# What Makes a Better Nanobody for a Tox-URI2 Domain? Worked Problems

The target is a Tox-URI2 domain-containing protein from Saprospirales. The binder is a nanobody of 126 residues, and both chains are numbered sequentially from the first residue shown.

Target sequence: MKDHGNSNRNKKPHHLYEIRDSLDDDVFKYGISHGPVDKDGYSNRMRIQVDFLNLGVKWLRFFGRIILFDIPGRKEAKRIEREHIRKHREAHGHNPRGNIKD

Starting design: EVQLQASGGGLVQAGGSLRLSCAASGRTESIFLDAWFRQAPGKEREFVTAILKYDGATSYTDSVKGRFTISRDNAKNTVYLEMNSLKPEDTAVYYCATLVLDDDDDSDDYEPYIYWGQGTQVTVSS

Predicted starting complex, target first:
């Protein structure tokens, strides 16, 4: 398998994003990506997930937002992502519903 | 790395019923949404129905509401499509699909988080 851009050796700047569920006004999922950000504020990884979730419910229930830009490398981005997931778990008693791992 | 196997298609008379199955294997704990799509000859693939795993919410395209039911058996990692009151216009190849939300994967932004099964043919005769 090729070394993909999601490996911890990836040194490109990353961004941290959230996908929000408008029904409960809460974070559904945190994620990271290093791909370009389009004019509408979405990267490809965010867009694919949001689009398929909204297709599944047939309305614009979910939306994405980048919350931190220019994170140096994937390792640091994953650390920050895990920190956000932990804080959410502390506040709500569970991970965001779209973040399976603890 | 989720594999999907669709089955249950066949030939049925108008007004009849069929039950499609889509069995998932691999990293199935990461599946968050299951969907059925269909493609009739000469048409684009269209959405039929979906079920969100975490809250059980379902949605249906208008032409199948009240006739089709999606359900999920979590123990078997299998999603079902119960099709009743079938019409000739339901004739299509039916595809199941999943959305996987696992970020531990060694993939880049261009790899799909959507996995597709092979189609199963449904033919409704008048």
């Amino acid at each position: 398998m090729k070394d993909h851009g999601n490996s911890n050796r990836n040194k490109k700047p990353h961004h941290l994003y959230e996908i929000r569920d408008s029904l409960d006004d809460d974070v559904f999922k945190y994620g990271i990506s290093h791909g370009p950000v389009d004019k509408d504020g979405y990267s490809n990884r965010m867009r694919i997930q949001v689009d398929f979730l909204n297709l599944g419910v047939k309305w614009l229930r979910f939306f994405g937002r980048i919350i931190l830009f220019d994170i140096p490398g994937r390792k640091e981005a994953k650390r920050i992502e895990r920190e956000h997931i932990r804080k959410h778990r502390e506040a709500h008693g569970h991970n965001p519903r779209g973040n399976i791992k603890d | 790395e989720v594999q999907l196997q669709a089955s249950g298609g066949g030939l049925v008379q108008a007004g009849g019923s069929l039950r499609l199955s889509c069995a998932a294997s691999g990293r199935t704990e990461s599946i968050f949404l299951d969907a059925w799509f269909r493609q009739a000859p000469g048409k684009e693939r269209e959405f039929v129905t979906a079920i969100l795993k975490y809250d059980g919410a379902t949605s249906y395209t208008d032409s199948v509401k009240g006739r089709f039911t999606i359900s999920r058996d979590n123990a078997k990692n299998t999603v079902y499509l119960e099709m009743n009151s079938l019409k000739p216009e339901d004739t299509a190849v039916y595809y199941c699909a999943t959305l996987v939300l696992d970020d531990d994967d060694d993939s880049d932004d261009y790899e799909p988080y959507i996995y597709w099964g092979q189609g199963t043919q449904v033919t409704v005769s008048s």

In the starting model, all three binding loops (CDR1, CDR2 and CDR3) touch the target. Phe32 and Leu33 in CDR1, Phe37 in the framework, and Leu99 and Ile114 in CDR3 form a greasy surface, most of it against the target's Phe52. CDR2 runs along the target's Gly56, Val57 and Lys58, with Asp55 in a salt bridge to Arg61. CDR3 also carries a string of acidic residues, several of them facing the target's Lys and Arg side chains.

Structures and outcomes here are all computed: treat every effect on binding as a model's reasonable guess, not a measurement. In each round, mutations are made to the parent sequence, meaning the best design so far, and they are kept only if the prediction improves.

## Round 1: Positions 30, 97 and 102

Problem: State how mutating Ser30 to Leu in CDR1, with Ala97 to Phe and Asp102 to Phe in CDR3, alters the interaction between the binder and the target.

Solution: The interaction is predicted to be about unaltered, so the parent sequence stays. Ser30 only grazes the target's Ile100, and Leu30 does no more. Phe97 gains real packing on the target's Phe52, where Ala97 made slight contact, but the binder's Leu33 and Phe37 lose their packing on that same residue. Phe102 finds no steady partner, and Asp104 loses its salt bridge to the target's Lys101. The added aromatic surface probably just replaces greasy contact that was already there.

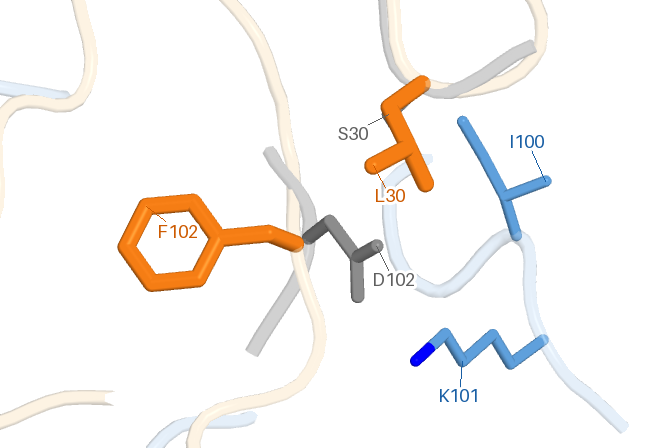
Close-up of Asp102 to Phe and Ser30 to Leu, with the old side chains gray, the new ones orange, and the target's Ile100 and Lys101 blue. Only one of the repeated predictions is pictured each time, with dashes for its possible hydrogen bonds; a bond that most other predictions lack is treated as absent in the text.

## Round 2: Positions 50 and 101

Problem: Where does the variant with Ala50 to Gly in CDR2 and Leu101 to Tyr in CDR3 stand relative to the parent sequence in binding the target?

Solution: It is predicted to stand behind, and the parent sequence is kept. In the parent, Ala50 packs on the target's Gly56, while Leu101 packs on Phe28, Lys29 and Gln49. For the variant, the model settles on no arrangement it trusts, so the new contacts can't be read. Nor can the loss be assigned to either mutation.

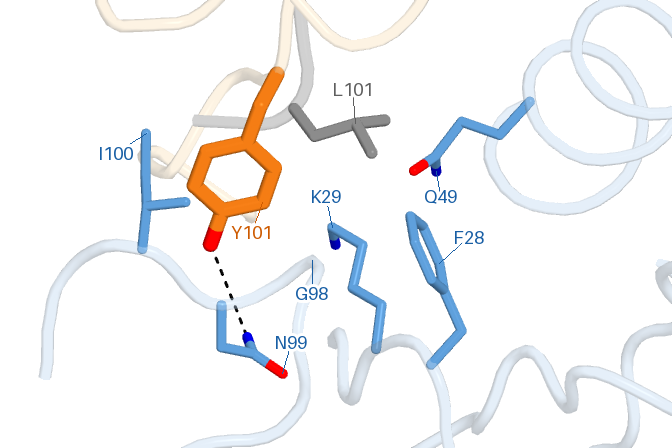
Close-up of Leu101 to Tyr, with the target's Phe28, Lys29, Gln49, Gly98, Asn99 and Ile100.

## Round 3: Positions 30 and 101

Problem: If we swap in Ser30 to Leu in CDR1 and Leu101 to Gln in CDR3, does the binder hold onto the target any differently?

Solution: Not really; the prediction is about the same, and the parent sequence stays. Leu30 now packs on the target's Ile100. Gln101 gives up Leu101's packing on Phe28, Lys29 and Gln49, but packs on Asn99 and Ile100, and its side chain hydrogen-bonds to the backbone of Ile100 and Lys101. Elsewhere, Asp104 loses its salt bridge to Lys101 and Tyr113 its hydrogen bond to Arg45. The new polar contacts plausibly offset what is lost.

## Round 4: Positions 109 and 110

Problem: State how the paired CDR3 mutations Asp109 to Tyr and Tyr110 to Ser alter the interaction between the binder and the target.

Solution: They are predicted to leave it about unaltered, and neither is carried forward. Asp109 hydrogen-bonds to the target's Ser33 and forms a salt bridge with Arg45; Tyr109 drops both and packs on His34 instead. Tyr110 has only a slight contact with Asn44, and Ser110 has none that lasts. Losing a salt bridge might be expected to cost more, and the contacts don't explain why it doesn't.

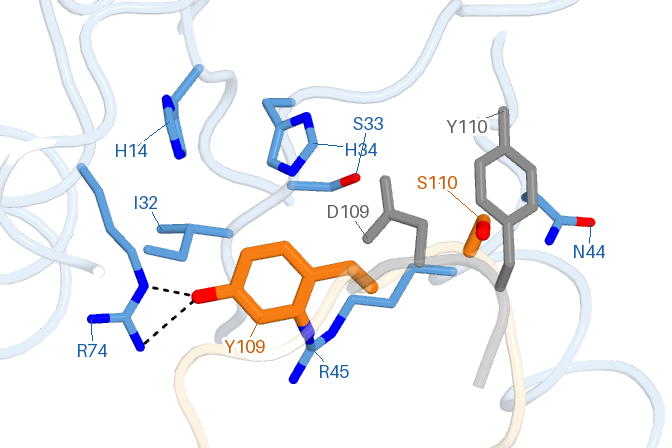
Close-up of Asp109 to Tyr and Tyr110 to Ser, with the target's His14, Ile32, Ser33, His34, Asn44, Arg45 and Arg74.

## Round 5: Positions 111 and 113

Problem: Where does the variant with Glu111 to Asp and Tyr113 to Val, both late in CDR3, stand relative to the parent sequence in binding the target?

Solution: It is predicted to stand ahead, and both mutations join the parent sequence. Glu111 has no steady contact, whereas the backbone of Asp111 hydrogen-bonds to the target's Arg45. Tyr113 packs on Arg45 and hydrogen-bonds to it. Val113 gives up that bond but packs on Ile48 and Gln49 as well as Arg45. Asp104 loses its salt bridge to Lys101. A small greasy side chain probably suits the neighborhood of Ile48, though the two mutations aren't tested apart.

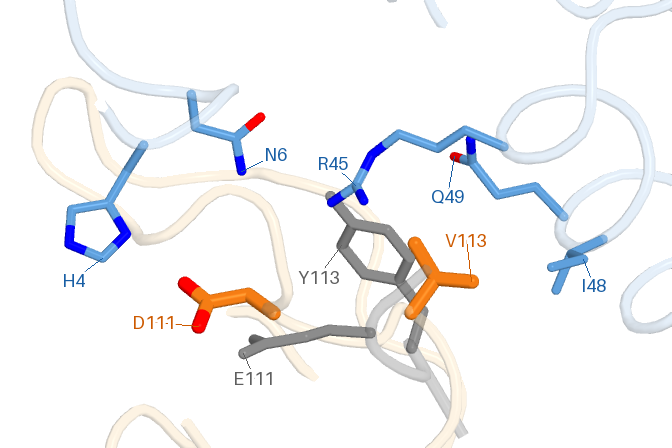
Close-up of Tyr113 to Val and Glu111 to Asp, with the target's His4, Asn6, Arg45, Ile48 and Gln49.

## Round 6: Positions 29 and 114

Problem: If we swap in Glu29 to Ile in CDR1 and Ile114 to Phe in CDR3, does the binder hold onto the target any differently?

Solution: Yes, it is predicted to lose hold, so the parent sequence stays. Ile114 packs on both Ile48 and Phe52 of the target; Phe114 keeps only Phe52, and the binder's Leu33 loses its own packing there. At position 29 there is little to lose, since Glu29 and Ile29 both make only slight contacts. The bulkier Phe may crowd this greasy patch, but the pair is tested only together.

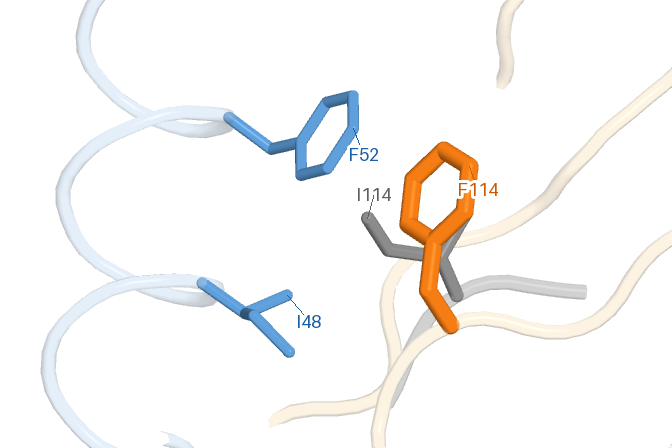
Close-up of Ile114 to Phe, with the target's Ile48 and Phe52.

## Round 7: Positions 29 and 101

Problem: State how mutating Glu29 to Gly in CDR1 and Leu101 to Ala in CDR3 alters the interaction between the binder and the target.

Solution: The interaction is predicted to be diminished, and the parent sequence is unchanged. Leu101 packs on the target's Phe28, Lys29, Gln49 and Gly98, while Ala101 only brushes Gly98 and Ile100. Gly29 keeps a slight contact with Ile100. In CDR2, Leu52 loses its packing on Val57 and Tyr60 a backbone hydrogen bond to Lys58. The likeliest cause is that Ala is too short to fill Leu101's place.

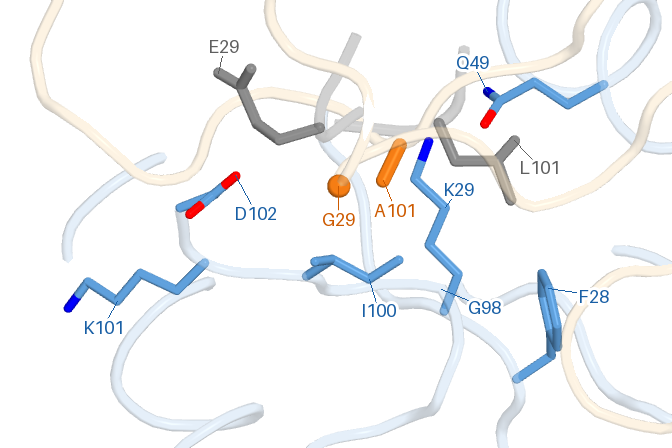
Close-up of Leu101 to Ala and Glu29 to Gly, with the target's Phe28, Lys29, Gln49, Gly98, Ile100, Lys101 and Asp102.

## Round 8: Positions 54, 99 and 111

Problem: Where does the variant with Tyr54 to Phe in CDR2, and Leu99 to Phe and Asp111 to Arg in CDR3, stand relative to the parent sequence in binding the target?

Solution: It is predicted to stand behind, and none of the three is kept. Leu99 packs on the target's Gln49, Phe52 and Leu53; Phe99 keeps only Phe52. Phe54 has just a slight contact with Arg97, on which Tyr54 packs. Arg111 loses the backbone hydrogen bond to Arg45. Asp104 does regain its salt bridge to Lys101, but Phe37, Ala50 and Val113 each lose some packing. The thinner greasy contact probably outweighs the regained charge pair.

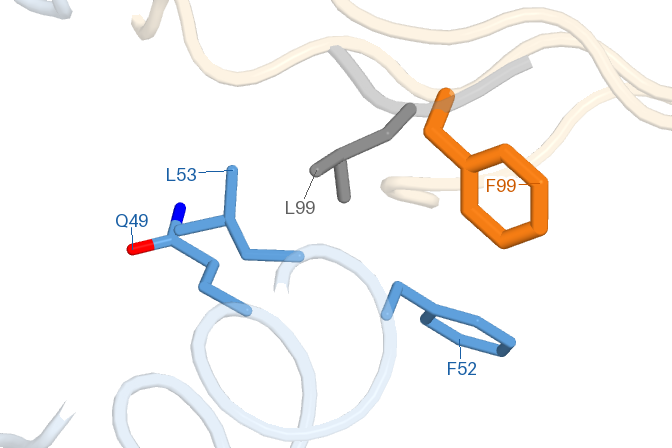
Close-up of Leu99 to Phe, with the target's Gln49, Phe52 and Leu53.

## Round 9: Positions 33, 103, 107 and 110

Problem: If we swap in Leu33 to Met in CDR1, with Asp103 to Glu, Ser107 to Gly and Tyr110 to Asn in CDR3, does the binder hold onto the target any differently?

Solution: Yes, it is predicted to hold on better, and all four mutations join the parent sequence. The pose shifts. Met33 keeps Leu33's packing on the target's Phe52 and Leu53 and adds Gly56. Asp103 only grazes Lys78, whereas Glu103 packs on Lys101 and its backbone hydrogen-bonds to Asn99 and Ile100. Gly107 gains a backbone hydrogen bond to Arg45, and Asn110 hydrogen-bonds to His4 and Ser7. The gain may come from these added contacts, but no single mutation can be credited.

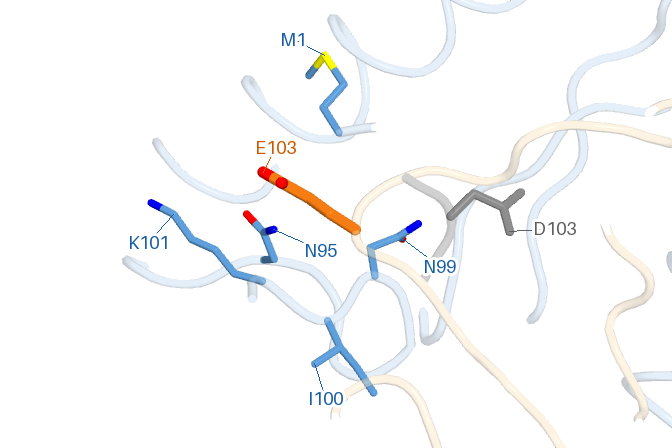
Close-up of Asp103 to Glu, the old binder laid onto the new pose, with the target's Met1, Asn95, Asn99, Ile100 and Lys101.

## Round 10: Positions 57 and 109

Problem: State how mutating Ala57 to Arg in CDR2 and Asp109 to Gly in CDR3 alters the interaction between the binder and the target.

Solution: The interaction is predicted to be greatly diminished, so the parent sequence stays. Ala57 has no steady contact. Arg57 forms salt bridges with the target's Asp21 and Asp24, but sits near the like-charged Arg97. Gly109 loses Asp109's hydrogen bonds to Asn10 and His34. The pose shifts, and Met33, Ala35 and Ser59 each lose packing. Two new salt bridges would normally suggest a gain, so the contacts alone don't account for so large a drop.

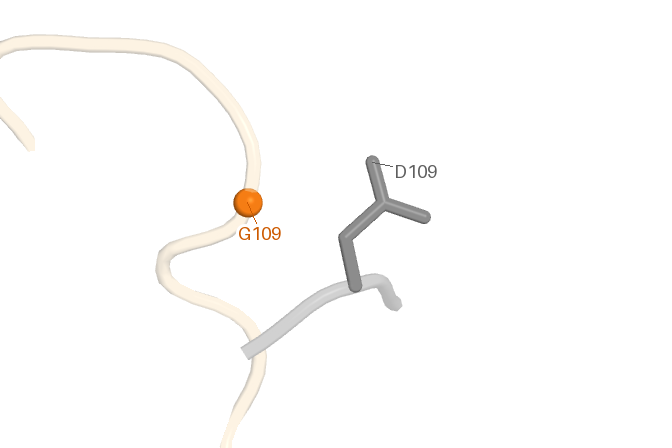
Close-up of Asp109 to Gly, the old binder laid onto the new pose, with no target residue close enough to be drawn.

## Round 11: Positions 29 and 109

Problem: Where does the variant with Glu29 to Asp in CDR1 and Asp109 to Gly in CDR3 stand relative to the parent sequence in binding the target?

Solution: It is predicted to be about level, and the parent sequence stays. Gly109 again loses the hydrogen bonds to Asn10 and His34, but its backbone now bonds to Arg45. Asp29 makes only a slight contact with Ile100. The pose shifts: Glu103 loses its backbone bonds to Asn99 and Ile100, while Leu101 and Asp102 gain contacts. Since Gly109 is tolerated here, Arg57 becomes the likelier culprit in round 10.

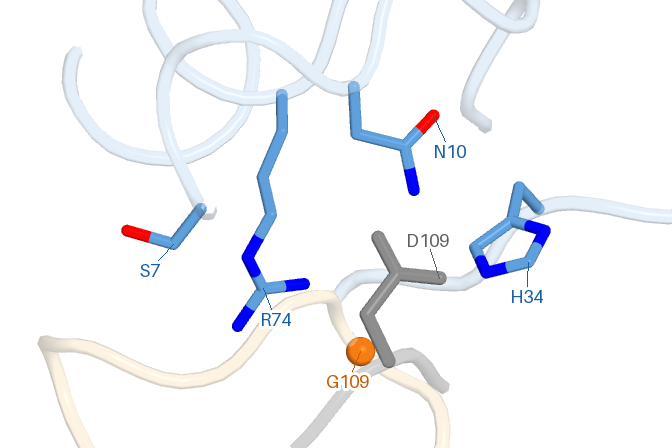
Close-up of Asp109 to Gly, with the target's Ser7, Asn10, His34 and Arg74.

## Round 12: Positions 103 and 107

Problem: If we swap in Glu103 to Asp and Gly107 to Ser, returning two CDR3 positions to their starting residues, does the binder hold onto the target any differently?

Solution: Yes, it is predicted to lose hold, and the parent sequence keeps Glu103 and Gly107. Asp103 loses the packing on Lys101 and the backbone bonds to Asn99 and Ile100, leaving slight contacts. The backbone of Ser107 bonds to Arg74 instead of Arg45. The pose shifts, and Asp104 loses its salt bridge to Lys78. This suggests that at least one of the pair contributes to the gain in round 9.

## Round 13: Positions 101, 103 and 108

Problem: State how the CDR3 mutations Leu101 to Val, Glu103 to Gln and Asp108 to Lys together alter the interaction between the binder and the target.

Solution: The interaction is predicted to be greatly diminished, and none is kept. The binder takes up a different pose. Val101 packs only on Gln49, where Leu101 packs on Phe28, Lys29, Gly98 and Ile100. Gln103 and Lys108 find no steady contact, so Glu103's bonds and Asp108's hydrogen bonds around Ser33, His34 and Gly35 all go. Removing two negative charges, and adding a positive one, probably suits this Lys- and Arg-rich target poorly.

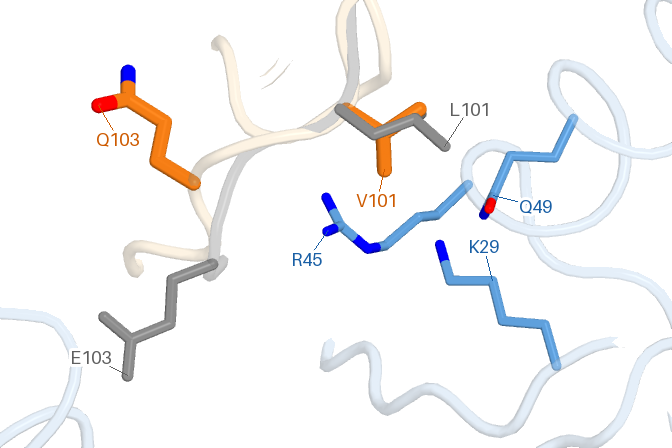
Close-up of Leu101 to Val and Glu103 to Gln, the old binder laid onto the new pose, with the target's Lys29, Arg45 and Gln49.

## Round 14: Positions 35, 59 and 111

Problem: Where does the variant with Ala35 to Gly in CDR1, Ser59 to Gly in CDR2 and Asp111 to Lys in CDR3 stand relative to the parent sequence in binding the target?

Solution: It is predicted to stand ahead, and all three mutations join the parent sequence. Gly35 gives up Ala35's packing on Phe52. Ser59's side-chain bonds to the backbone of Leu55 and Gly56 give way to a backbone-to-backbone bond between Gly59 and Gly56. Lys111 loses a salt bridge to the target's Lys2 but keeps the backbone bond to Arg45. The pose shifts, and Tyr54 gains a hydrogen bond to Asp21 and packing on Phe28. Gains and losses are mixed, and the contacts don't settle the reason.

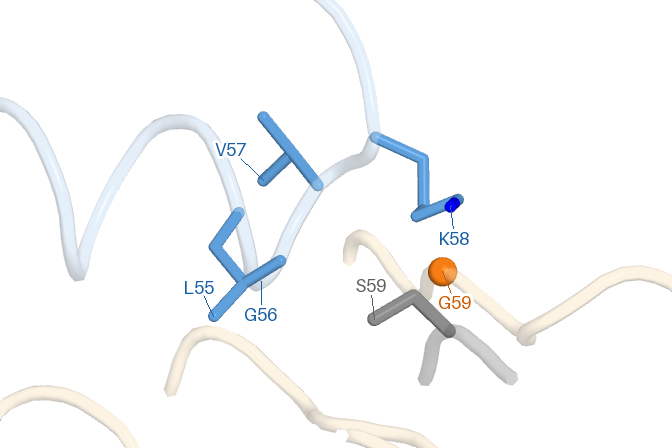
Close-up of Ser59 to Gly, with the target's Leu55, Gly56, Val57 and Lys58.

## Round 15: Positions 32 and 101

Problem: If we swap in Phe32 to Leu in CDR1 and Leu101 to Thr in CDR3, does the binder hold onto the target any differently?

Solution: Yes, it is predicted to hold on better, and both mutations join the parent sequence. Leu32 keeps Phe32's packing on Phe28 and Gly98 but loses Ile100. Thr101 trades packing on Phe28, Lys29 and Gln49 for packing on Ile100 and a side-chain hydrogen bond to the backbone of Gly98. Asp102 gains a salt bridge to Arg45, while Tyr54 loses its bonds to Asp21 and Arg61. Thr, being small and partly polar, may suit this exposed stretch of target backbone.

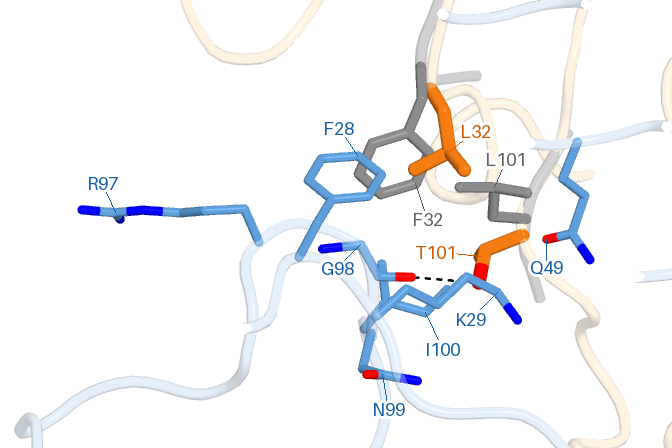
Close-up of Phe32 to Leu and Leu101 to Thr, with the target's Phe28, Lys29, Gln49, Arg97, Gly98, Asn99 and Ile100.

## Round 16: Positions 57 and 101

Problem: State how mutating Ala57 to Arg in CDR2 and Thr101 to Leu in CDR3 alters the interaction between the binder and the target.

Solution: The interaction is predicted to be greatly diminished, and the parent sequence stays. Ala57 makes slight contacts with the target's Val57 and Arg61, and Thr101 has the contacts gained in round 15. The model reaches no dependable pose for the variant, so its contacts can't be read. Leu101 belongs to every parent sequence before round 15, so Arg57 is again the likelier cause.

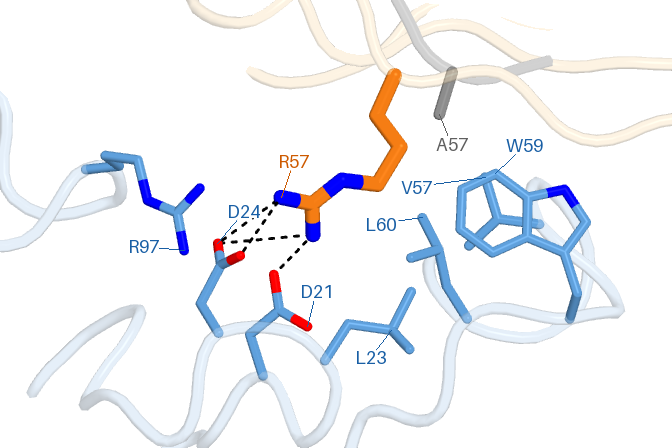
Close-up of Ala57 to Arg, with the target's Asp21, Leu23, Asp24, Val57, Trp59, Leu60 and Arg97.

## Round 17: Positions 55, 105 and 113

Problem: Where does the variant with Asp55 to Glu in CDR2, and Asp105 to Tyr and Val113 to Tyr in CDR3, stand relative to the parent sequence in binding the target?

Solution: It is predicted to stand behind, and none is carried forward. Glu55 keeps the salt bridge to Arg61. Tyr105 packs on Arg45, and its backbone bonds to Arg74, where Asp105 made only slight contacts. Tyr113 regains a hydrogen bond to Arg45 but loses Val113's packing on Ile48. Ala97 loses Phe52, and the backbones of Asp104 and Lys111 lose their bonds to Lys78 and Arg45. As in round 5, the prediction favors the set with Val113, perhaps because of Ile48.

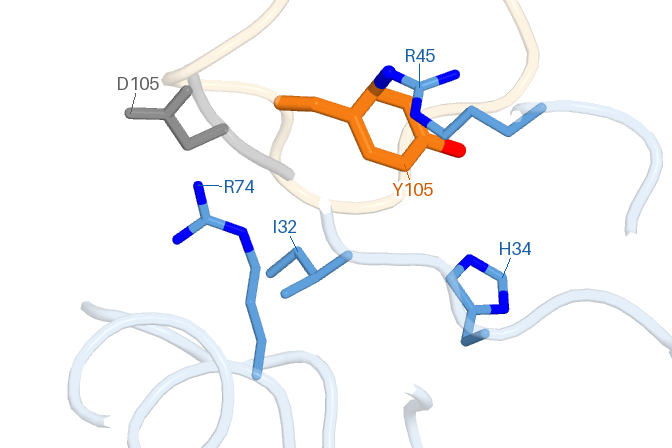
Close-up of Asp105 to Tyr, the old binder laid onto the new pose, with the target's Ile32, His34, Arg45 and Arg74.

## Round 18: Positions 30, 52, 54 and 59

Problem: If we swap in Ser30 to Val in CDR1, with Leu52 to Asp, Tyr54 to Trp and Gly59 to Ala in CDR2, does the binder hold onto the target any differently?

Solution: Yes, it is predicted to lose hold badly, and the parent sequence stays. Val30 grazes Ile100 just as Ser30 does. Asp52 gains a salt bridge to Arg97, and Trp54 still packs on Arg97 but loses Tyr54's hydrogen bond to it. Ala59 packs on Gly56 and Val57 but loses the backbone-to-backbone bond to Gly56. Phe47 and Ala50 also lose packing. CDR2 probably fits less closely, though the four mutations can't be separated.

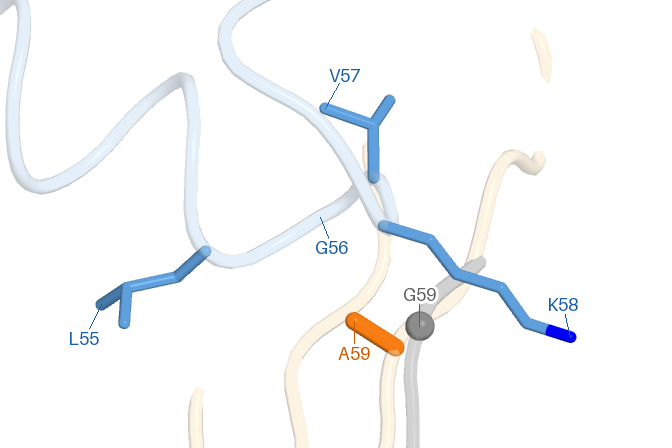
Close-up of Gly59 to Ala, with the target's Leu55, Gly56, Val57 and Lys58.

## Round 19: Positions 105 and 106

Problem: State how the CDR3 mutations Asp105 to Met and Asp106 to Leu alter the interaction between the binder and the target.

Solution: They are predicted to leave it about unaltered, so the parent sequence stays. Asp105 makes slight contacts with the target's Arg74, Lys78, Arg82 and Lys101; Met105 has a backbone hydrogen bond to Arg74. Asp106 grazes Ser7 and Arg74, and Leu106 has no steady contact. Glu103 takes over Asp104's backbone bond to Lys78. Since both acids touch the target only lightly, replacing them plausibly costs little.

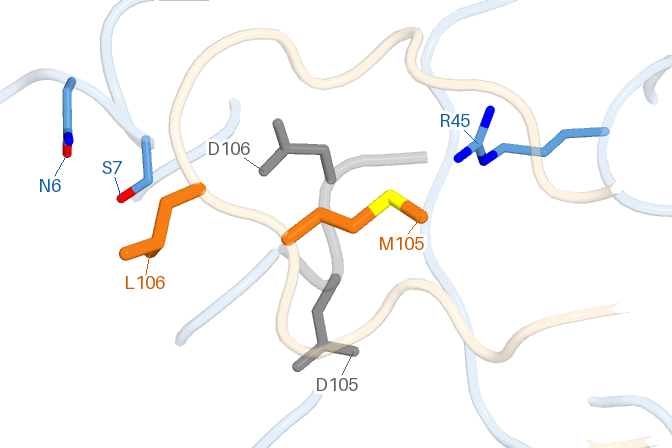
Close-up of Asp105 to Met and Asp106 to Leu, the old binder laid onto the new pose, with the target's Asn6, Ser7 and Arg45.

## The Final Design

The best design is the parent sequence as it stands after round 15. It is predicted to be far better than the starting design, and its modelled interface is a confident one.

Final design: EVQLQASGGGLVQAGGSLRLSCAASGRTESILMDGWFRQAPGKEREFVTAILKYDGATGYTDSVKGRFTISRDNAKNTVYLEMNSLKPEDTAVYYCATLVTDEDDDGDDNKPVIYWGQGTQVTVSS

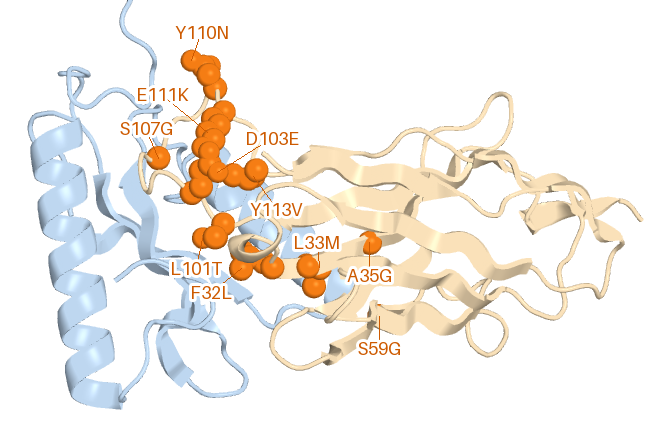
The whole final complex, with the target pale blue, the binder pale orange, and the side chains that differ from the start shown as orange spheres.

## What This Target Wants from a Binder

The predictions favor a compact greasy core against the target's Ile48, Phe52, Leu53 and Leu55. Met33, Phe37, Leu99, Val113 and Ile114 supply it. Phe at 99 or 114, and Tyr at 113, appear only in sets that fall behind or, for Tyr113, in the starting design that Val113's set improves on.

CDR2 needs a close fit along Gly56. Gly59 serves there through its backbone, and Ala50 packs nearby. Asp55 pairs with Arg61, and Glu55 can keep that pairing. Arg57 is the clearest thing to avoid: both sets containing it fall far behind, despite salt bridges in one of them.

Position 101, near Gly98 and Ile100, does best with Thr in the sets tried. Leu serves in earlier parents and Gln holds level, while Ala, Val and Tyr appear only in losing sets. Acidic residues suit the target's basic surface where they make firm contact, as Asp102 does with Arg45. Glu103 and Gly107 are favored as a pair.

Other positions look more forgiving. Position 109 tolerates Tyr or Gly in some sets, 105 and 106 together tolerate Met and Leu, and 111 appears in improved sets as either Asp or Lys. Most mutations are tested in company, so these lessons are leads to test one at a time, not settled rules.